Optimising an antibody Fv against arsenate reductase (glutaredoxin), one substitution at a time

The target is arsenate reductase (glutaredoxin), an enzyme that reduces arsenate to arsenite. Its sequence, which may be one domain of the full protein, is: MTESTESETLRIAFVCVQNAGRSQMVYSFAQREVEQRGLEDATELITGGTRPADHVHDEVVRAMRVVGIDLSGRTPREITFEETQESDYVITMGCSADDVCPAGWAGESRDWNLNDPDGKSAAEVGRIRDEVERRVTDLFDEVEPQL

The site is mostly helical. One stretch runs from Asp58 to Val67 and another from Ala122 to Glu133, with loop residues Gly68, Asp70, Ser72, and Gly119 to Ser121 alongside. It is rich in arginine (Arg62, Arg65, Arg127, Arg129), with acids at Asp130 and Glu133 and small greasy patches around Val66 and Ala122.

The binder is an antibody Fv, numbered sequentially along each chain rather than by an antibody scheme. The starting heavy and light chains are: VH: QVQLQQSGAELVKPGASVKLSCKASGYDFDKTIIYWVKQRPGQGLEWIGEIIPNPGEKNFNEKFKSKATLTVDKSSSTAYMQLSSLTSEDSAVYYCTREDYDDYWGQGTLVTVSA VL: DIQMTQSPASLSVSVGETVTITCRASENIGSSLAWYQQKQGKSPQLLVYAASNLADGVPSRFSGSGSGTQYSLKINSLQSEDFGSYYCQHSGVYYLTFGGGTKLEIK

The predicted pose of the binder on its target:
Amino acid sequence: MTESTESETLRIAFVCVQNAGRSQMVYSFAQREVEQRGLEDATELITGGTRPADHVHDEVVRAMRVVGIDLSGRTPREITFEETQESDYVITMGCSADDVCPAGWAGESRDWNLNDPDGKSAAEVGRIRDEVERRVTDLFDEVEPQL
Amino acid sequence: QVQLQQSGAELVKPGASVKLSCKASGYDFDKTIIYWVKQRPGQGLEWIGEIIPNPGEKNFNEKFKSKATLTVDKSSSTAYMQLSSLTSEDSAVYYCTREDYDDYWGQGTLVTVSA
Amino acid sequence: DIQMTQSPASLSVSVGETVTITCRASENIGSSLAWYQQKQGKSPQLLVYAASNLADGVPSRFSGSGSGTQYSLKINSLQSEDFGSYYCQHSGVYYLTFGGGTKLEIK
Repeated sequence: MTESTESETLRIAFVCVQNAGRSQMVYSFAQREVEQRGLEDATELITGGTRPADHVHDEVVRAMRVVGIDLSGRTPREITFEETQESDYVITMGCSADDVCPAGWAGESRDWNLNDPDGKSAAEVGRIRDEVERRVTDLFDEVEPQL
Repeated sequence: QVQLQQSGAELVKPGASVKLSCKASGYDFDKTIIYWVKQRPGQGLEWIGEIIPNPGEKNFNEKFKSKATLTVDKSSSTAYMQLSSLTSEDSAVYYCTREDYDDYWGQGTLVTVSA
Repeated sequence: DIQMTQSPASLSVSVGETVTITCRASENIGSSLAWYQQKQGKSPQLLVYAASNLADGVPSRFSGSGSGTQYSLKINSLQSEDFGSYYCQHSGVYYLTFGGGTKLEIK
């Protein structure tokens, strides 16, 4: 059965607890990959937390400036079951897929066991950022052929 | 081995300008924030401002916005600070350092402004 | 603008004593606070980052604590090499601020 282009969109949710560290970095590198690969019409990205903070962690904002990404205007937000229900992939980091994905959901969850940047040194946050960048690149290398 | 090597002492006249250098080695210059600190004799530390070598973003302490100009030369991994319209209040040691908390500071450059 | 008020400005103590230096922020700064040591004629050296984490190679007699607006650096069992100046430092996203410093002198 043939559907519209929008019904063929790959939907990926990036979720952590506070939406102020890891998921913000992951989401931002994913946006860059979509732009660089020309996948804007084939993908839909969302990010949120289970208990969002008031703002992105200052150490994360500073670390991402080093790669030309400004997170200072980002507002952490709560992810909803509706949003995860609509996603093909839910990638969690520091929270459980059971807490964010509805029972009977047919998509794929993955747990990225990323170190928490909160309260870490600039060097440690930089290493986490670089690991995030690598994992996001690998994710899009994997999924792009399916689009 | 990470190093930040600063240029030598400067003796300058009031009203002149001076350009200080800070040469980095042993790490990826483009992946750090470089910032500059002033310390007058017998006094505390003052942050002057910062520069991110790529893409060249700068932020300043408001006190120093019209006094200091920050630049980088990525090909030589060197950061520069130019101080303009010098007065005796500018006589100080100036340090460069990097953000990454690996505790790397330059050795300091003494600037003496004397009529 | 966030102001950092450091006290005392100077302190005269003997080897073996315990010293506490305080730093107060004009606003809540969370864990965005570091402590530096500076010996005469030398560059500053990092002691504590993120309010309470000891930098590599720093002796365990140093410790940092605090949150919100009140922070402390504690030196247990002071050694002769610990004399010098100490500074707290707050890192905002686009600016940094140093406290006024504490000069630690041998009695």

At the start, heavy Glu50, Glu57 and Glu99 formed salt bridges with the target's arginines, and heavy Lys31 paired with target Asp130. Heavy Ile33 packed on target Val66. The light chain covered Asp58, Val61, Arg65 and the Gly119 loop. Each mutant below was compared with the reference, meaning the best design up to that point. Everything here, structures and rankings alike, comes from computation; nobody has checked any of these effects at the bench.

1. Light Y94K. This mutant scored level with the reference, so the reference stayed as it was. Light Tyr94 is in CDR-L3, where it packed on target Arg65 and Ser72 and hydrogen-bonded to Asp70 and Ser72. The lysine kept only slight contact with Arg65 and Asp70. A positive side chain is probably drawn to Asp70 but repelled by Arg65, which may be why the swap came out even.

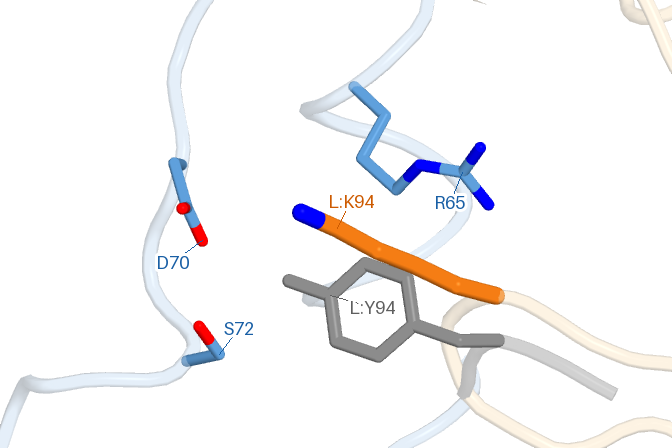
Close-up of light Y94K with target residues Arg65, Asp70 and Ser72; the old side chain is gray, the new one orange and the target's residues blue. These views use one predicted model apiece and draw its polar contacts as dashes; the text counts only contacts that most of the models share.

2. Light Y94N. The second substitution at this position gave a predicted loss, and the reference was kept. The tyrosine's packing on target Arg65 and Ser72 disappeared, along with its hydrogen bonds to Asp70 and Ser72. Asparagine made only light contact with Arg62 and Arg65. It is polar but much smaller than tyrosine and carries no charge, so it probably had little to offer in place of what was lost.

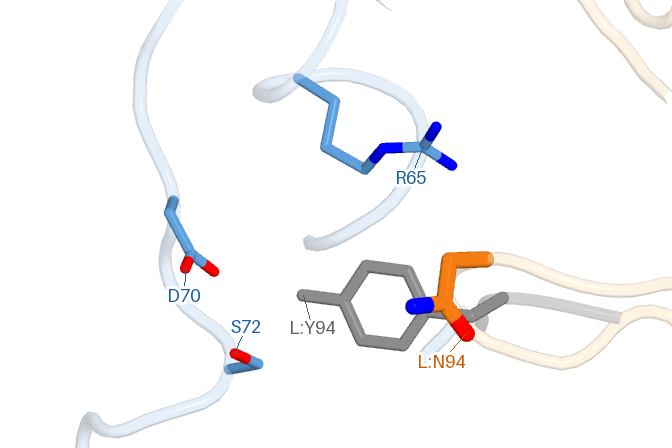
Close-up of light Y94N with target residues Arg65, Asp70 and Ser72.

3. Heavy E99D. The calculation saw no real difference, and the reference was unchanged. Heavy Glu99, in CDR-H3, packed on target Arg62 and Ala122 and formed a salt bridge with Arg62. Aspartate has the same charge on a shorter side chain; it still packed on Ala122 but lost Arg62. The shorter reach plausibly accounts for the missing salt bridge, though the contacts do not show why losing it cost nothing.

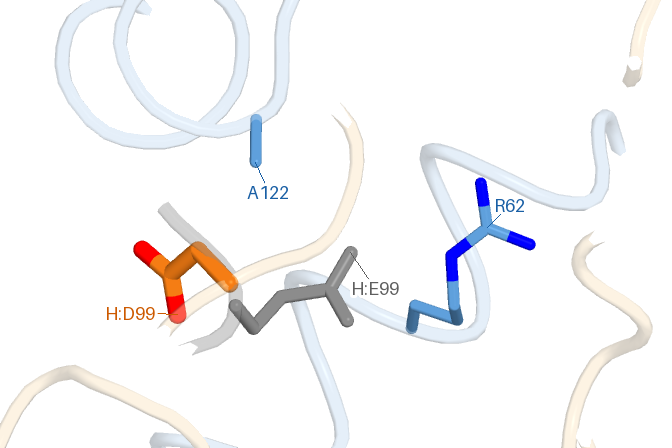
Close-up of heavy E99D with target residues Arg62 and Ala122.

4. Heavy K31R. This was a better predicted binder, and it became the new reference. Heavy Lys31, in CDR-H1, had a salt bridge with target Asp130. Arginine kept that one and added another with Glu133, although it also sat close to the like-charged Arg129. Elsewhere, heavy Asp100 gained a salt bridge with Arg129. The extra pairing with acids is a likely source of the gain, but the change at Asp100 may have contributed as well.

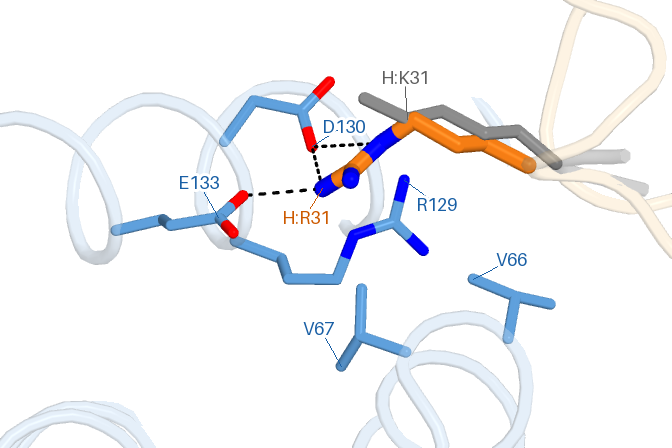
Close-up of heavy K31R with target residues Val66, Val67, Arg129, Asp130 and Glu133.

5. Light A50T. Scored about even with the reference, this mutant was not carried forward. Light Ala50, in CDR-L2, packed on target Gly119, and threonine made only slight contact there. The heavy Asp100 salt bridge with Arg129 was also lost, at a distance from the substitution. Neither loss moved the ranking, and the contacts give no clear reason. Glycine has no side chain to grip, so this spot may simply matter little.

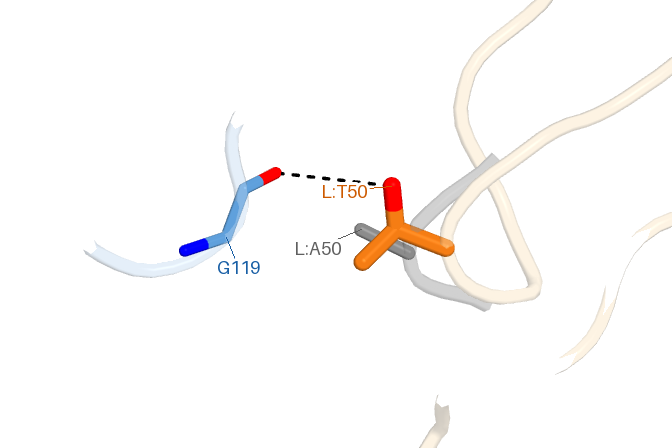
Close-up of light A50T with target residue Gly119.

6. Heavy P55Q. The substitution was favored by the calculation, and the mutant became the reference. Heavy Pro55, in CDR-H2, had no steady contact with the target. The glutamine side chain formed a hydrogen bond to the backbone of target Arg65. Proline's side chain cannot hydrogen-bond and glutamine's can, so the new bond is the likeliest explanation for the predicted gain.

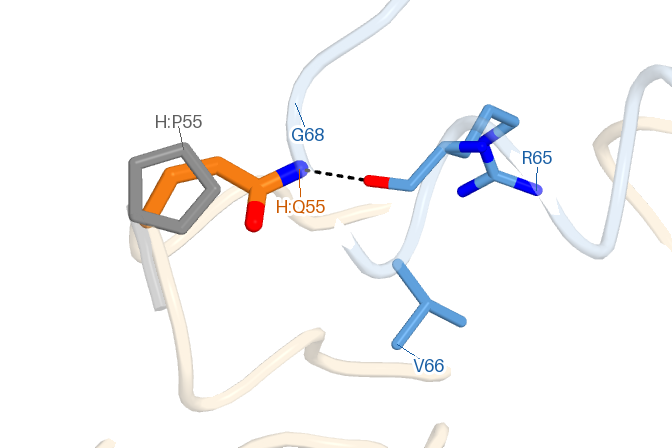
Close-up of heavy P55Q with target residues Arg65, Val66 and Gly68.

7. Light G92W. Here the mutant scored below the reference and was dropped. Light Gly92, in CDR-L3, used its backbone to hydrogen-bond to target Arg62, and that bond survived the change. The tryptophan gained no listed contact of its own. The contacts therefore do not explain the loss directly; one possibility is that so large a side chain is hard to accommodate at a position that had none.

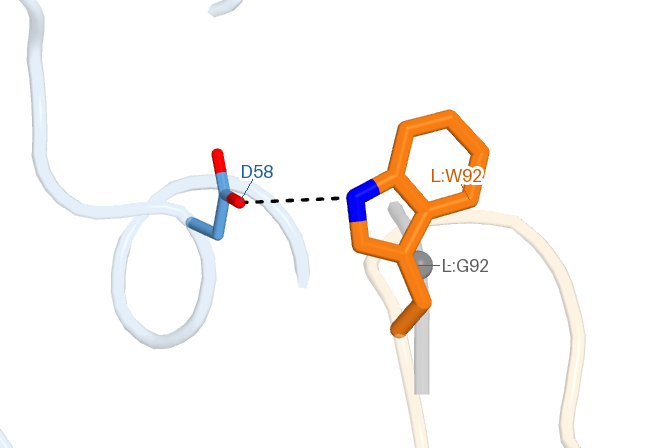
Close-up of light G92W with target residue Asp58.

8. Heavy R31K. Putting lysine back at this position, now alongside heavy Gln55, made a poorer predicted binder, and arginine stayed in the reference. Lysine still formed salt bridges with target Asp130 and Glu133, and it was no longer listed as crowding Arg129. Heavy Asn54 even gained a hydrogen bond to the backbone of Val66. On contacts alone this should not have lost, so the reason remains open. The result does agree with the earlier comparison of the same two residues.

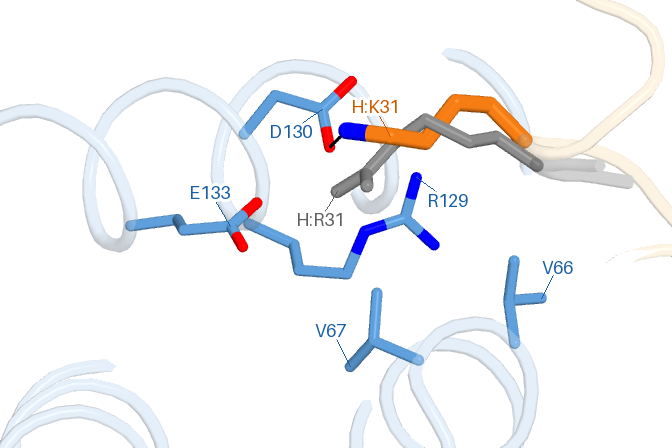
Close-up of heavy R31K with target residues Val66, Val67, Arg129, Asp130 and Glu133.

9. Heavy D100F. This gave a large predicted gain and set a new reference. Heavy Asp100, in CDR-H3, had a salt bridge with target Arg129. Phenylalanine gave that up and packed on Arg62, Ala63, Val66, Ala122, Val125 and Gly126. Heavy Arg31 gained a backbone hydrogen bond to Arg129, and heavy Asn54 one to the backbone of Val66, while light Gly92 lost its bond to Arg62. The likely driver is a large, greasy ring covering a mostly nonpolar patch that aspartate could not fill.

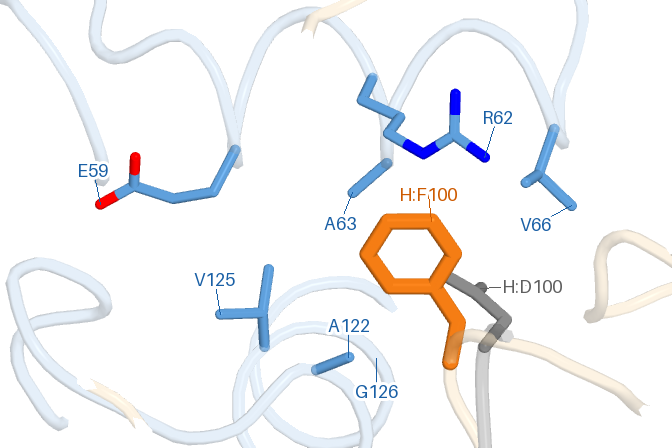
Close-up of heavy D100F with target residues Glu59, Arg62, Ala63, Val66, Ala122, Val125 and Gly126.

10. Heavy R31W. The calculation strongly disfavored this one, and the reference held. Heavy Arg31 had salt bridges with target Asp130 and Glu133 plus a backbone hydrogen bond to Arg129. Tryptophan kept the backbone bond and packed on Val67, Arg129 and Glu133, but it has no charge to pair with the two acids. Losing both salt bridges probably outweighed the added packing.

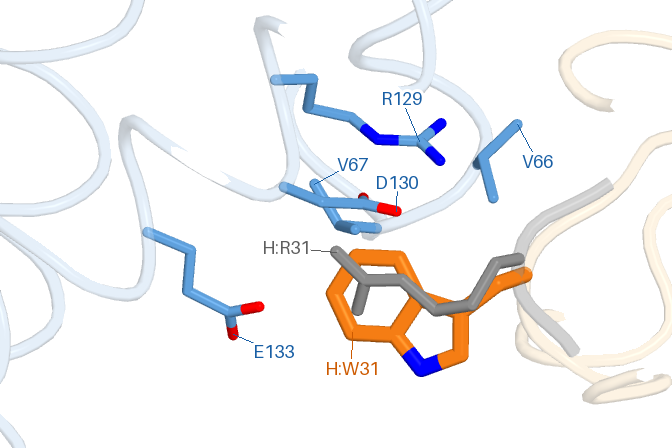
Close-up of heavy R31W with target residues Val66, Val67, Arg129, Asp130 and Glu133.

11. Light V93L. A predicted loss, so the reference was retained. Light Val93, in CDR-L3, packed on target Asp58 and Val61, and its backbone hydrogen-bonded to Arg62 and Arg65. Leucine kept all of that. What changed was on the heavy chain, where Ile33 and Glu99 both stopped packing on Arg62. The slightly larger side chain may have shifted the fit between the chains and the target, though that is only a guess from the contacts.

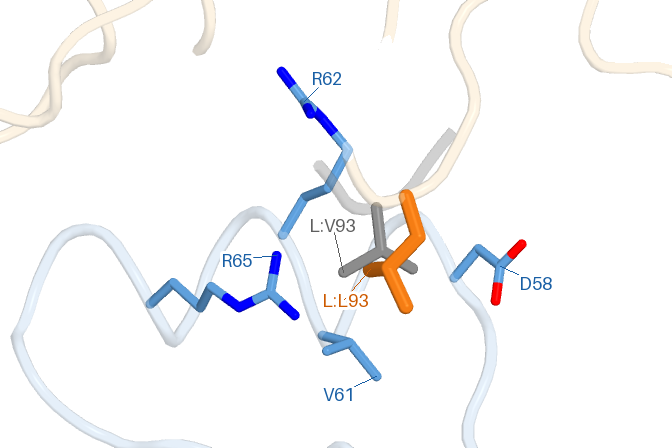
Close-up of light V93L with target residues Asp58, Val61, Arg62 and Arg65.

12. Heavy I33V. This mutant ranked as the poorer predicted binder and was not kept. Heavy Ile33, in CDR-H1, packed on target Arg62 and Val66. Valine, one carbon smaller, made only slight contact with either, and heavy Phe100 lost its packing on Val125. The smaller side chain probably left the nonpolar surface less well covered.

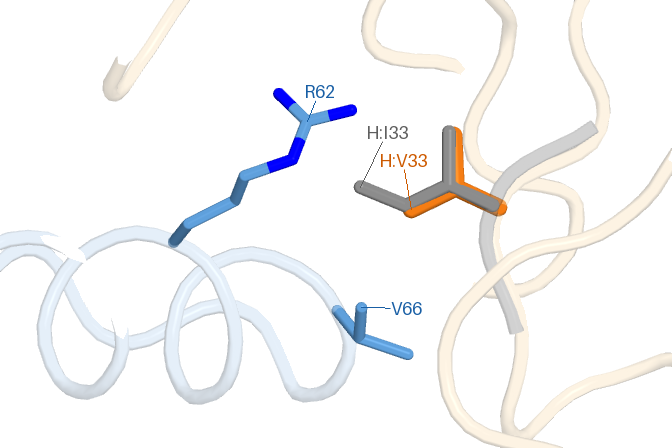
Close-up of heavy I33V with target residues Arg62 and Val66.

13. Light L96V. No meaningful change was predicted, and the reference stood. Light Leu96, in CDR-L3, made only marginal contact with target Arg62, and valine did the same. Light Gly92 regained its backbone hydrogen bond to Arg62, without visible benefit to the ranking. A modest trim at a residue that scarcely meets the target would be expected to matter little.

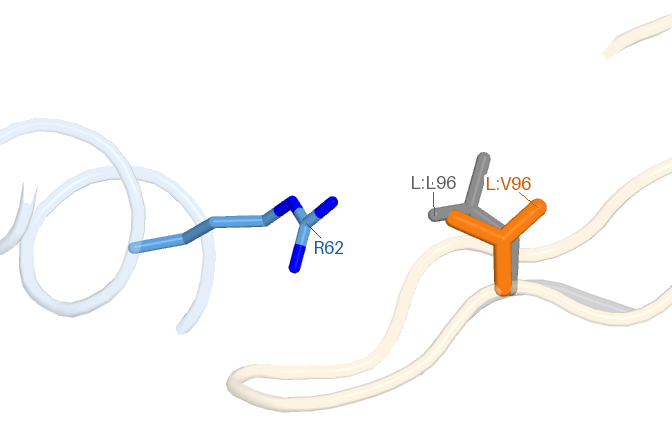
Close-up of light L96V with target residue Arg62.

14. Light V93A. This substitution came out on a par with the reference, which was left alone. Alanine still packed on target Asp58 and Val61 and kept the backbone hydrogen bonds to Arg62 and Arg65, while light Tyr94 began packing on Val61. Those bonds come from the backbone, so shortening the side chain need not disturb them, which fits the flat result.

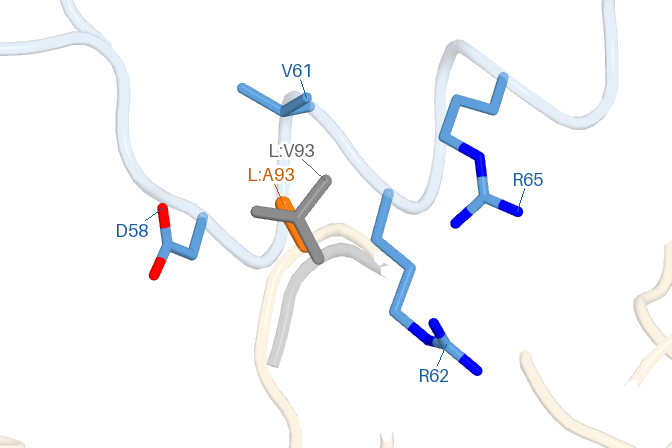
Close-up of light V93A with target residues Asp58, Val61, Arg62 and Arg65.

15. Heavy F100L. The mutant scored far below the reference and was rejected. Of the six target residues that heavy Phe100 packed on, leucine kept only Arg62. It gained a backbone-to-backbone hydrogen bond with Ala122, and light Gly92 recovered its bond to Arg62. Leucine is greasy too, but it is smaller and has no aromatic ring, so greasiness alone does not seem to be enough here.

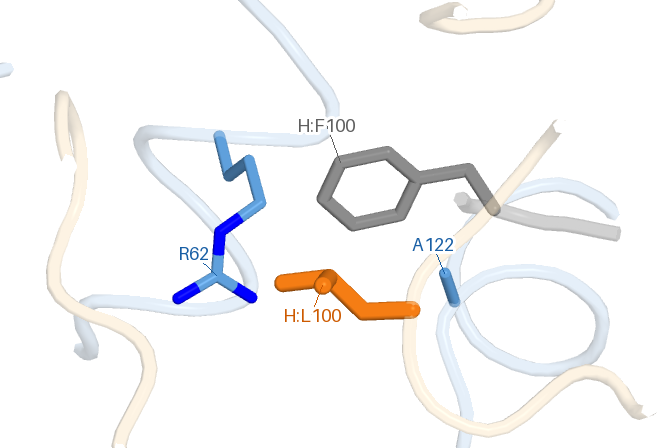
Close-up of heavy F100L with target residues Arg62 and Ala122, the old binder laid onto the new pose.

16. Heavy I33W. This was a large predicted loss, and the reference was kept. Tryptophan still packed on target Arg62 but no longer on Val66. Some contacts appeared: heavy Arg31 packed on Val66, Phe100 on Ala123 and Tyr101 on Ser121. Others went: the Arg31 backbone bond to Arg129, the Glu50 salt bridge with Arg65, and the Ile52 packing on Arg65. The side chain is probably too bulky for this spot and displaced its neighbours.

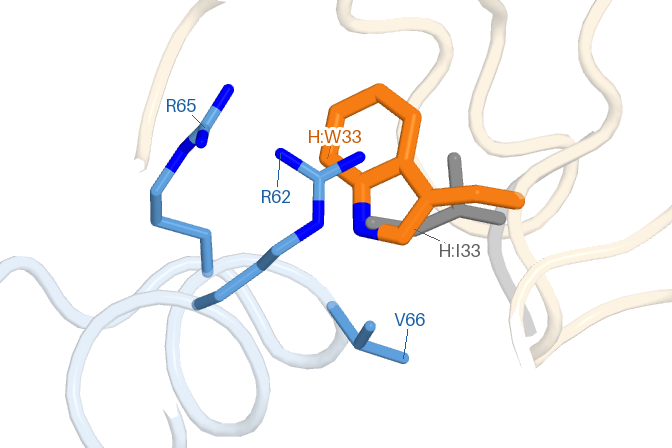
Close-up of heavy I33W with target residues Arg62, Arg65 and Val66.

The best design overall is therefore the start plus heavy K31R + P55Q + D100F, and it is predicted to be a far better binder than the starting Fv. Its heavy and light chains are: VH: QVQLQQSGAELVKPGASVKLSCKASGYDFDRTIIYWVKQRPGQGLEWIGEIIPNQGEKNFNEKFKSKATLTVDKSSSTAYMQLSSLTSEDSAVYYCTREFYDDYWGQGTLVTVSA VL: DIQMTQSPASLSVSVGETVTITCRASENIGSSLAWYQQKQGKSPQLLVYAASNLADGVPSRFSGSGSGTQYSLKINSLQSEDFGSYYCQHSGVYYLTFGGGTKLEIK

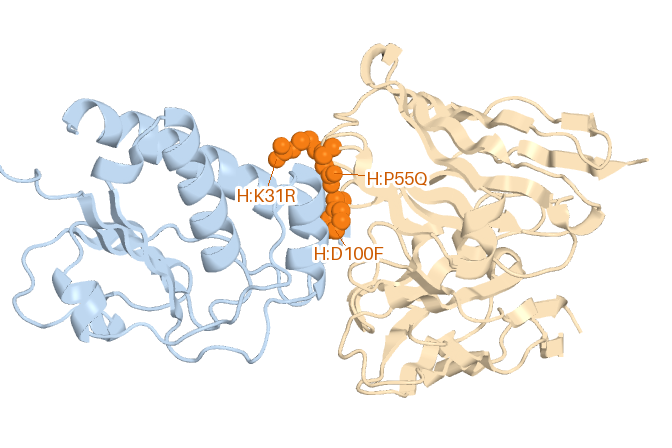
The whole final complex, with the target pale blue, the binder pale orange and the side chains that differ from the start as orange spheres.

What does this target want from a binder? The predictions favor a heavy chain that does most of the work. At heavy 100 they favor a large aromatic side chain over the patch formed by Arg62, Ala63, Val66, Ala122, Val125 and Gly126; aspartate and leucine both fell far short of phenylalanine. At heavy 31 they favor arginine facing target Asp130 and Glu133. Lysine ranked lower in both comparisons, for reasons the contacts do not settle, and uncharged tryptophan did much worse. Heavy 33 suits a mid-sized greasy residue: isoleucine beat both the smaller valine and the far larger tryptophan. At heavy 55, a side chain able to hydrogen-bond to the backbone of Arg65 was preferred to proline.

The target's arginines also call for acids. Heavy Glu50 and Glu57 hold salt bridges with them in the final model, but neither was varied, so their importance is inferred. Heavy Glu99 tolerated a change to aspartate when tested in the starting design.

The light chain looks more permissive, within limits. Position 94 accepted tyrosine or lysine but not asparagine, position 93 accepted valine or alanine but not leucine, and glycine was preferred to tryptophan at 92. Changes at light 50 and 96 made little difference. The main things to avoid are extra bulk at light 92 and 93 or heavy 33, and giving up the positive charge at heavy 31.